The target is an IraD/Gp25-like domain-containing protein.

Target sequence: MDLELGTGWHFPTTFNEEESIEMVHGKQDIHQSLRILLSTKPGERPIFFDYGCNLHLLLFESITEELKVRISSTVSKAIEQFEKRITVDKVSVDDSEQADGKVNIMIDYTINKSQTTGNFIFPYYLD

Starting minibinder: GKRYAIEVEFRALSKKQKKILMARINELMKNLKSEDAVKKAVREIRELFKEYGVKNYVIEPYELQ

Predicted complex (target, then binder):
Amino acid sequence: MDLELGTGWHFPTTFNEEESIEMVHGKQDIHQSLRILLSTKPGERPIFFDYGCNLHLLLFESITEELKVRISSTVSKAIEQFEKRITVDKVSVDDSEQADGKVNIMIDYTINKSQTTGNFIFPYYLD
Amino acid sequence: GKRYAIEVEFRALSKKQKKILMARINELMKNLKSEDAVKKAVREIRELFKEYGVKNYVIEPYELQ
């Protein structure tokens, strides 16, 4: 199958359609869960006061290597606590667009049940 | 300038293969500043999966907002 790139670019190259669809749905579900978690400030949810990630407390400073370690630890701990379906393999911080008010947090993970590996990119805007 | 990202999902055959593949994929995703760069990166990731015998995967490129 030869797929052309366009808006919403997707390259489904798999052994069968059913496994590809399940894989995509699982990825989308995990990514949405992570997006909600990382964009939620602890205390924003009335019943689940601990839910969320304290990224907002870290990302108003100049990004040093020390701060990148703190960001990585903070993200990893939030995911470990609140997204039990995955194991975080690595968290990286791309600050190449910081002058434009944007930082990308890159998360490599493995889904525990399937041992499927993926990545998620969380853009954080400093404004 | 416009920036792009690529999200992948795949099953590696071993933990060692997983680490090697993610490292090489992350390198290919650096500096995605044009549609042509994205198309090249996607092709290279597909070739990488073929090289390592990965059959179950998703490659999803998109434009960063």

All structures and effects described here come from computational predictions of the binding interface, not from measurements.

The first step was E60Y, in the binder's second strand, where the glutamate formed a salt bridge with target K27. In the model, this appeared to impair binding. The tyrosine only grazed K27, suggesting that an aromatic ring was a poor substitute for the charge pair.

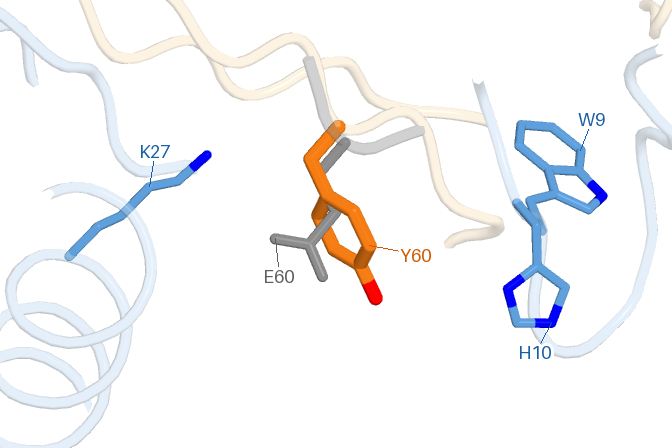
E60Y, with the old side chain in gray, the new one in orange, and target W9, H10 and K27 in blue. Throughout, dashed lines are the polar contacts of just the one model drawn; the text follows the consensus of the predictions, so the two can differ.

Next came V8I and V58L. The backbone of binder V8, in the first strand, hydrogen-bonded to target N119, while V58, in the second, rested against target M23 and V24. The predicted result was a large loss relative to the parent. The variant could not be placed reliably on the target, so no contacts explain it, though either site may lack room for a larger side chain.

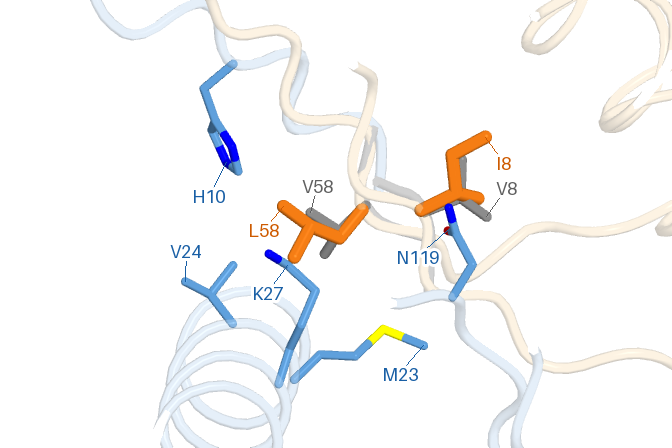
V8I and V58L laid onto the parent's pose, near target M23, V24 and N119.

K33R changed a loop residue with no steady target contact, and P61A a second-strand residue that lay against target W9 and paired with its backbone. Together they boosted predicted binding, and this variant became the parent. A61 kept both interactions, R33 brushed target S96 and E97, and binder R3 gained a salt bridge to target D94. Alanine may suit the strand better than proline, but neither substitution was tested alone.

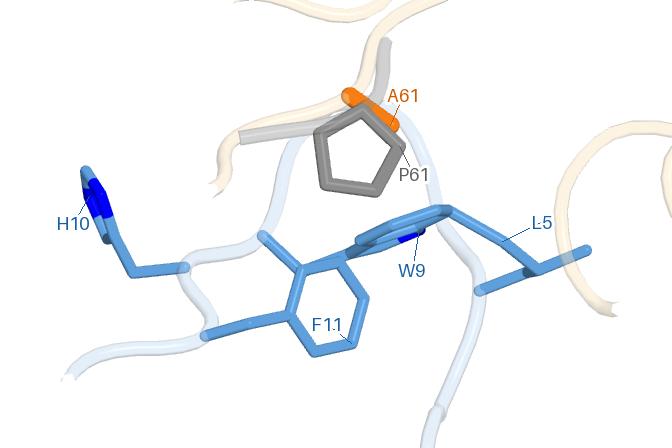
P61A beside target W9, H10 and F11.

V8T returned to the valine whose backbone bonded to target N119. Predicted binding seemed weaker than the parent's. Threonine kept those bonds, but neighboring binder E9 lost its hydrogen bond to target T116. The position may prefer a nonpolar side chain of valine's size.

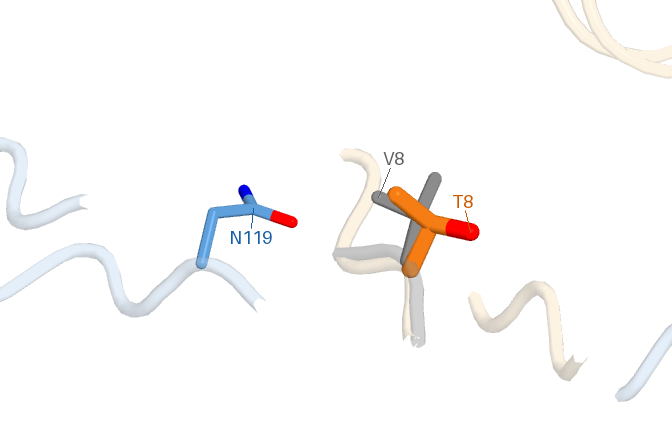
V8T beside target N119.

The following step combined E35I, at a second-helix residue touching target L5, with I59M, at a second-strand residue that met target F11 through both packing and backbone pairing. On this prediction, the pair would make binding weaker. I35 lay against target W9 and M59 kept the F11 contacts, while binder E60 lost its packing with target K27. Flexible methionine may support the strand less well, though either change could be responsible.

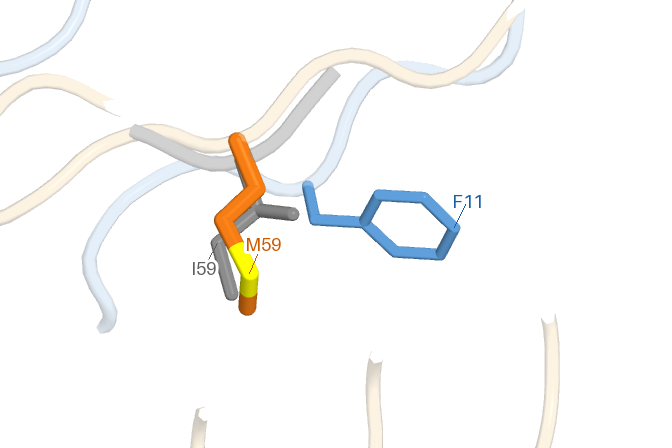
I59M beside target F11.

E35L and E60F replaced two glutamates: E35 touched target L5, and E60 engaged target H10 and K27 through a hydrogen bond and a salt bridge. In the model, the variant seemed to bind far less strongly than the parent. L35 met target W9, and F60 lay across target G8, W9 and H10. The new nonpolar contacts probably did not make up for the lost polar ones.

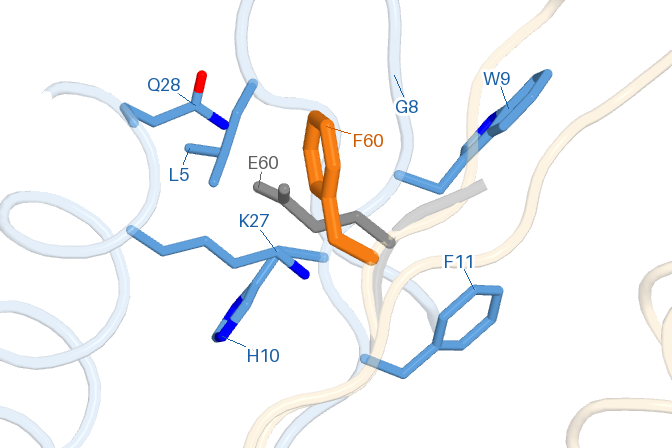
E60F near target G8, W9, H10 and K27.

R11F and K39M altered a loop arginine that hydrogen-bonded to the backbone of target S114 and a second-helix lysine that touched target L3. Modeled together, they appeared to impair binding. The new phenylalanine leaned on target Q115, and the methionine on target F11. Losing the arginine's hydrogen bond is one plausible cause.

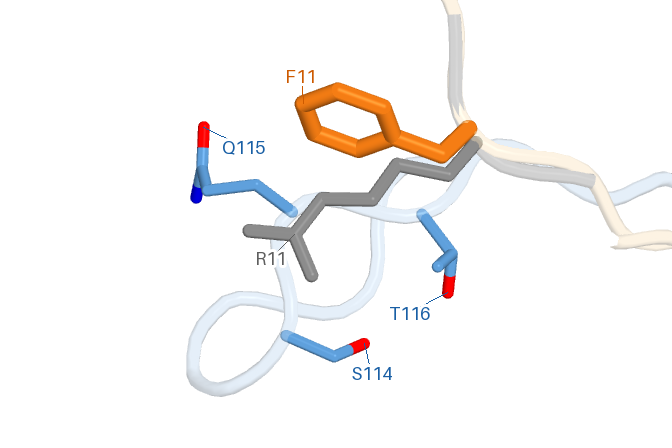
R11F beside target S114, Q115 and T116.

A5M and E7Q both fell in the first strand, where A5 touched target I121 and E7 made a salt bridge to target K27 and a hydrogen bond to target H31. Computed binding came out about level with the parent, which was retained. M5 still touched I121, whereas Q7 made only glancing contacts. Gains elsewhere, including a salt bridge from binder R33 to target E97, may have offset the losses.

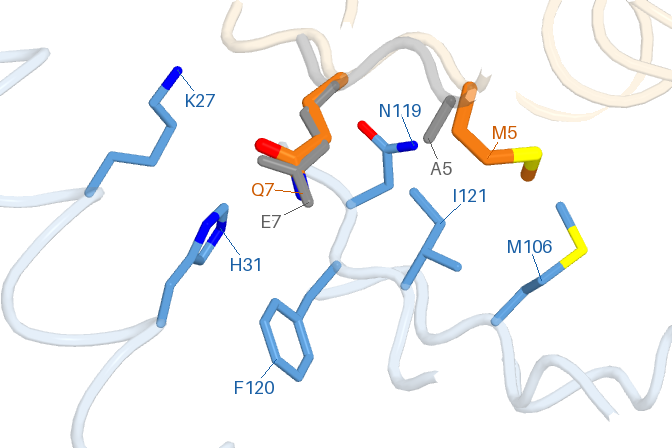
A5M and E7Q near target K27, H31 and I121.

L13K and N56P changed two loop residues. L13 had no steady partner, and N56 hydrogen-bonded to target E19. The pair improved predicted binding and was carried forward. K13 also found no steady partner, and P56 lightly touched target T13 and F15. Elsewhere, binder M22 reached target N119, and binder R33 formed a salt bridge with target E97. Proline may stiffen the approach to the second strand, but the local contacts do not explain the gain.

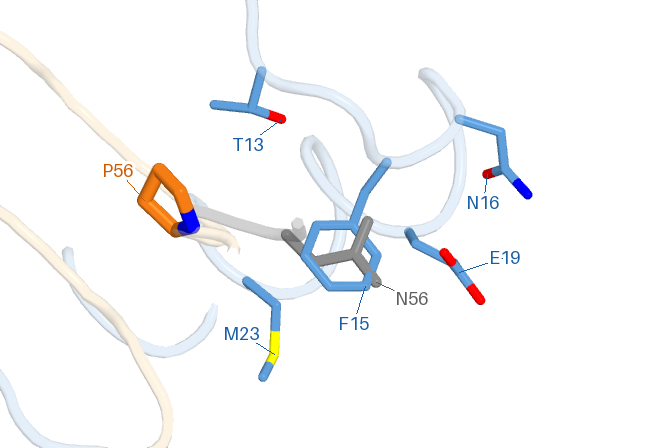
N56P near target T13, F15 and E19.

Y57F removed the hydroxyl from a second-strand tyrosine nestled against target F15, M23 and T116. Predicted binding strength seemed level with the parent's, so tyrosine stayed. Phenylalanine kept the same packing, which suggests that the ring matters more than its hydroxyl.

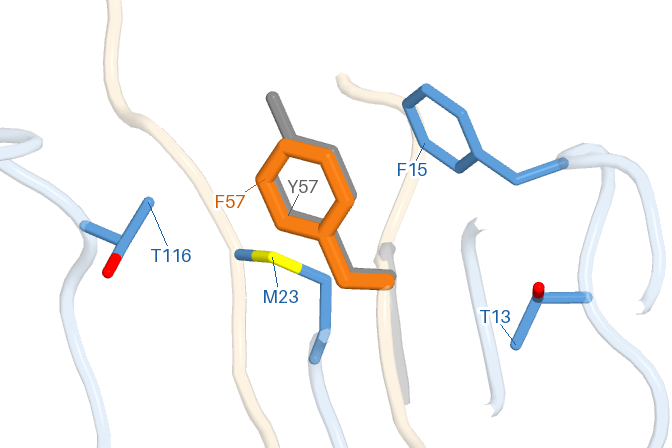
Y57F among target T13, F15, M23 and T116.

E7K came with V38L. Binder E7 bonded to target K27 and H31, and V38, in the second helix, touched target W9. On this prediction, binding would be far weaker. K7 kept only its packing against H31, and L38 had no steady target contact. A lysine near K27 may be repelled, and leucine may fit poorly beside W9, but this step cannot separate the two effects.

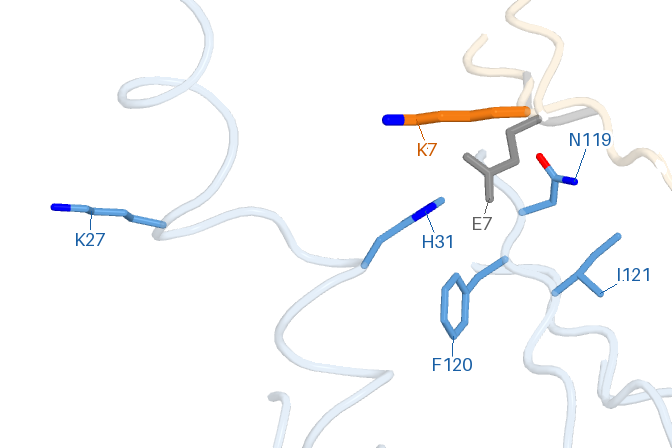
E7K near target K27 and H31.

M29N replaced a first-helix methionine that only skimmed target N119. The modeled variant seemed to bind more strongly than the parent and took its place. N29 made light contact with target M106, N119 and I121, while binder N26 gained packing against M106. The shorter side chain may let the helix settle better against the target's strands.

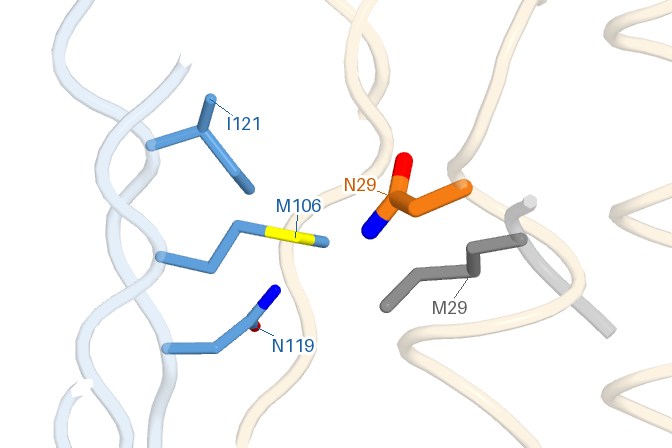
M29N beside target M106, N119 and I121.

In the same helix, M22L changed a residue lying across target D108, T117 and N119. It left predicted binding about the same and was not kept. Leucine held on to D108 and T117, so the extra reach to N119 seems dispensable.

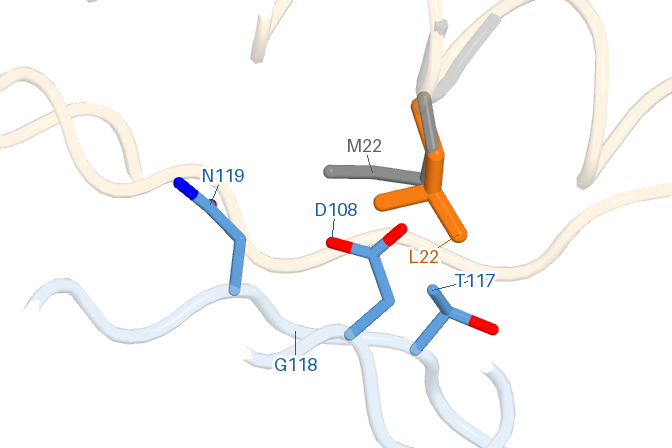
M22L beside target D108, T117 and N119.

R3M and E7S each replaced a salt-bridging residue: R3, in a loop, paired with target E97, and E7 with target K27. Computed binding seemed on a par with the parent, which stayed. M3 still touched E97, and S7 met target N119. Binder E60 also lost its salt bridge to K27, so that pairing is not always essential. New hydrogen bonds, from the backbone of binder V8 to K27 and from binder Y62 to the backbone of target I121, may have compensated.

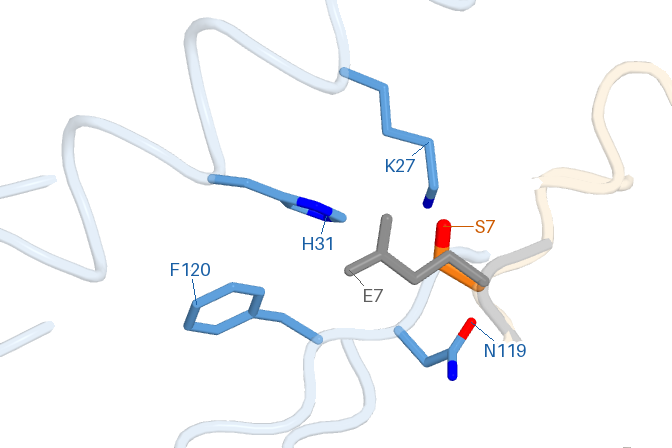
E7S near target K27, H31 and N119.

Y62V shrank a second-strand residue that rested on target G8. The variant was predicted to bind about as strongly as the parent and was set aside. Valine scarcely reached G8, while binder E7 and E60 gained packing with target K27. The ring's contribution was probably small or easily replaced.

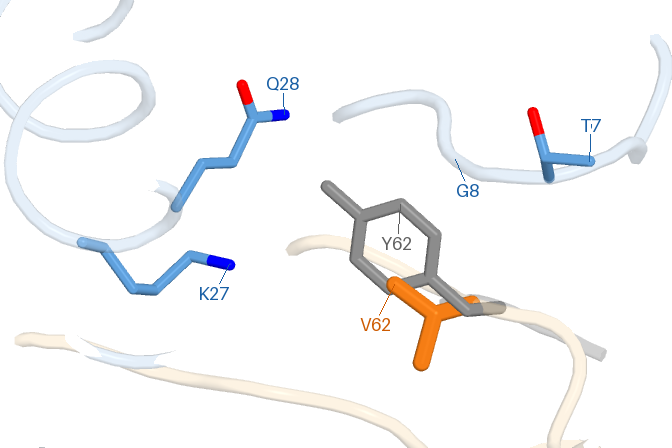
Y62V near target G8 and K27.

R3M was also tried with E35A. In the parent, R3 formed its salt bridge with target E97, and E35 lay against target W9. Modeled binding appeared essentially unaffected, and the parent stood. M3 kept contact with E97, A35 grazed target L3, and binder L64 picked up target P123. Neither original charge seems essential.

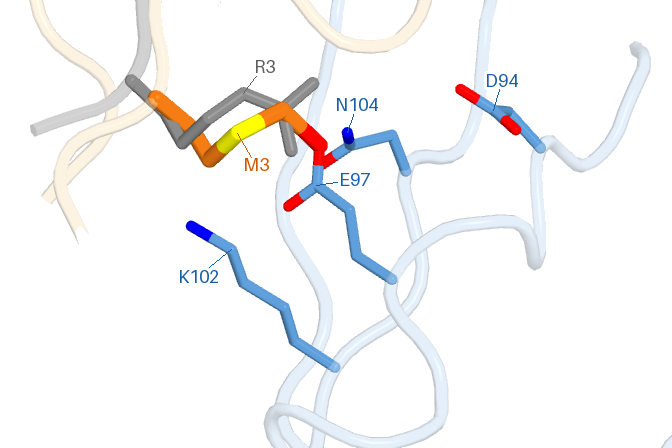
R3M near target D94 and E97.

The best design overall carried L13K, M29N, K33R, N56P and P61A. Its interface was modeled with confidence, and its predicted binding was far better than the starting design's.

Final sequence: GKRYAIEVEFRAKSKKQKKILMARINELNKNLRSEDAVKKAVREIRELFKEYGVKPYVIEAYELQ

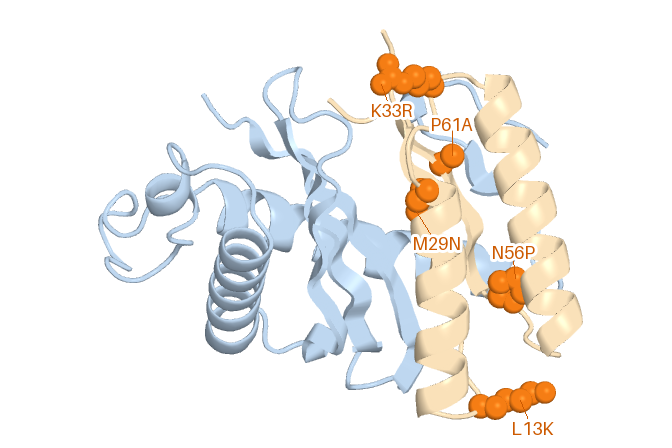
The final complex, with the target in pale blue, the binder in pale orange, and side chains that differ from the start as orange spheres.

Against this target, the predictions favor a binder that makes backbone hydrogen bonds along both of its strands: positions 6, 8 and 10 with target N119 and T117, and positions 59 and 61 with target F11 and W9. Around these, they favor compact nonpolar side chains, with valine at binder 8, 38 and 58 and isoleucine at 59, while either tyrosine or phenylalanine serves at 57. The preferred polar residues are glutamate at binder 60 facing target K27, arginine at 11 reaching target S114, and asparagine at 29, the only gain traced to a single substitution. Alanine at binder 61 and proline at 56 also appear welcome, although each arrived with a partner.

Binder positions 3, 5, 22 and 62 look tolerant, and 7 accepted neutral polar residues. The predictions argue against threonine at 8 and aromatic rings at 60. On the less certain evidence of paired substitutions, they also discourage lysine at 7, phenylalanine at 11, and larger side chains in place of the valines at 8, 38 and 58.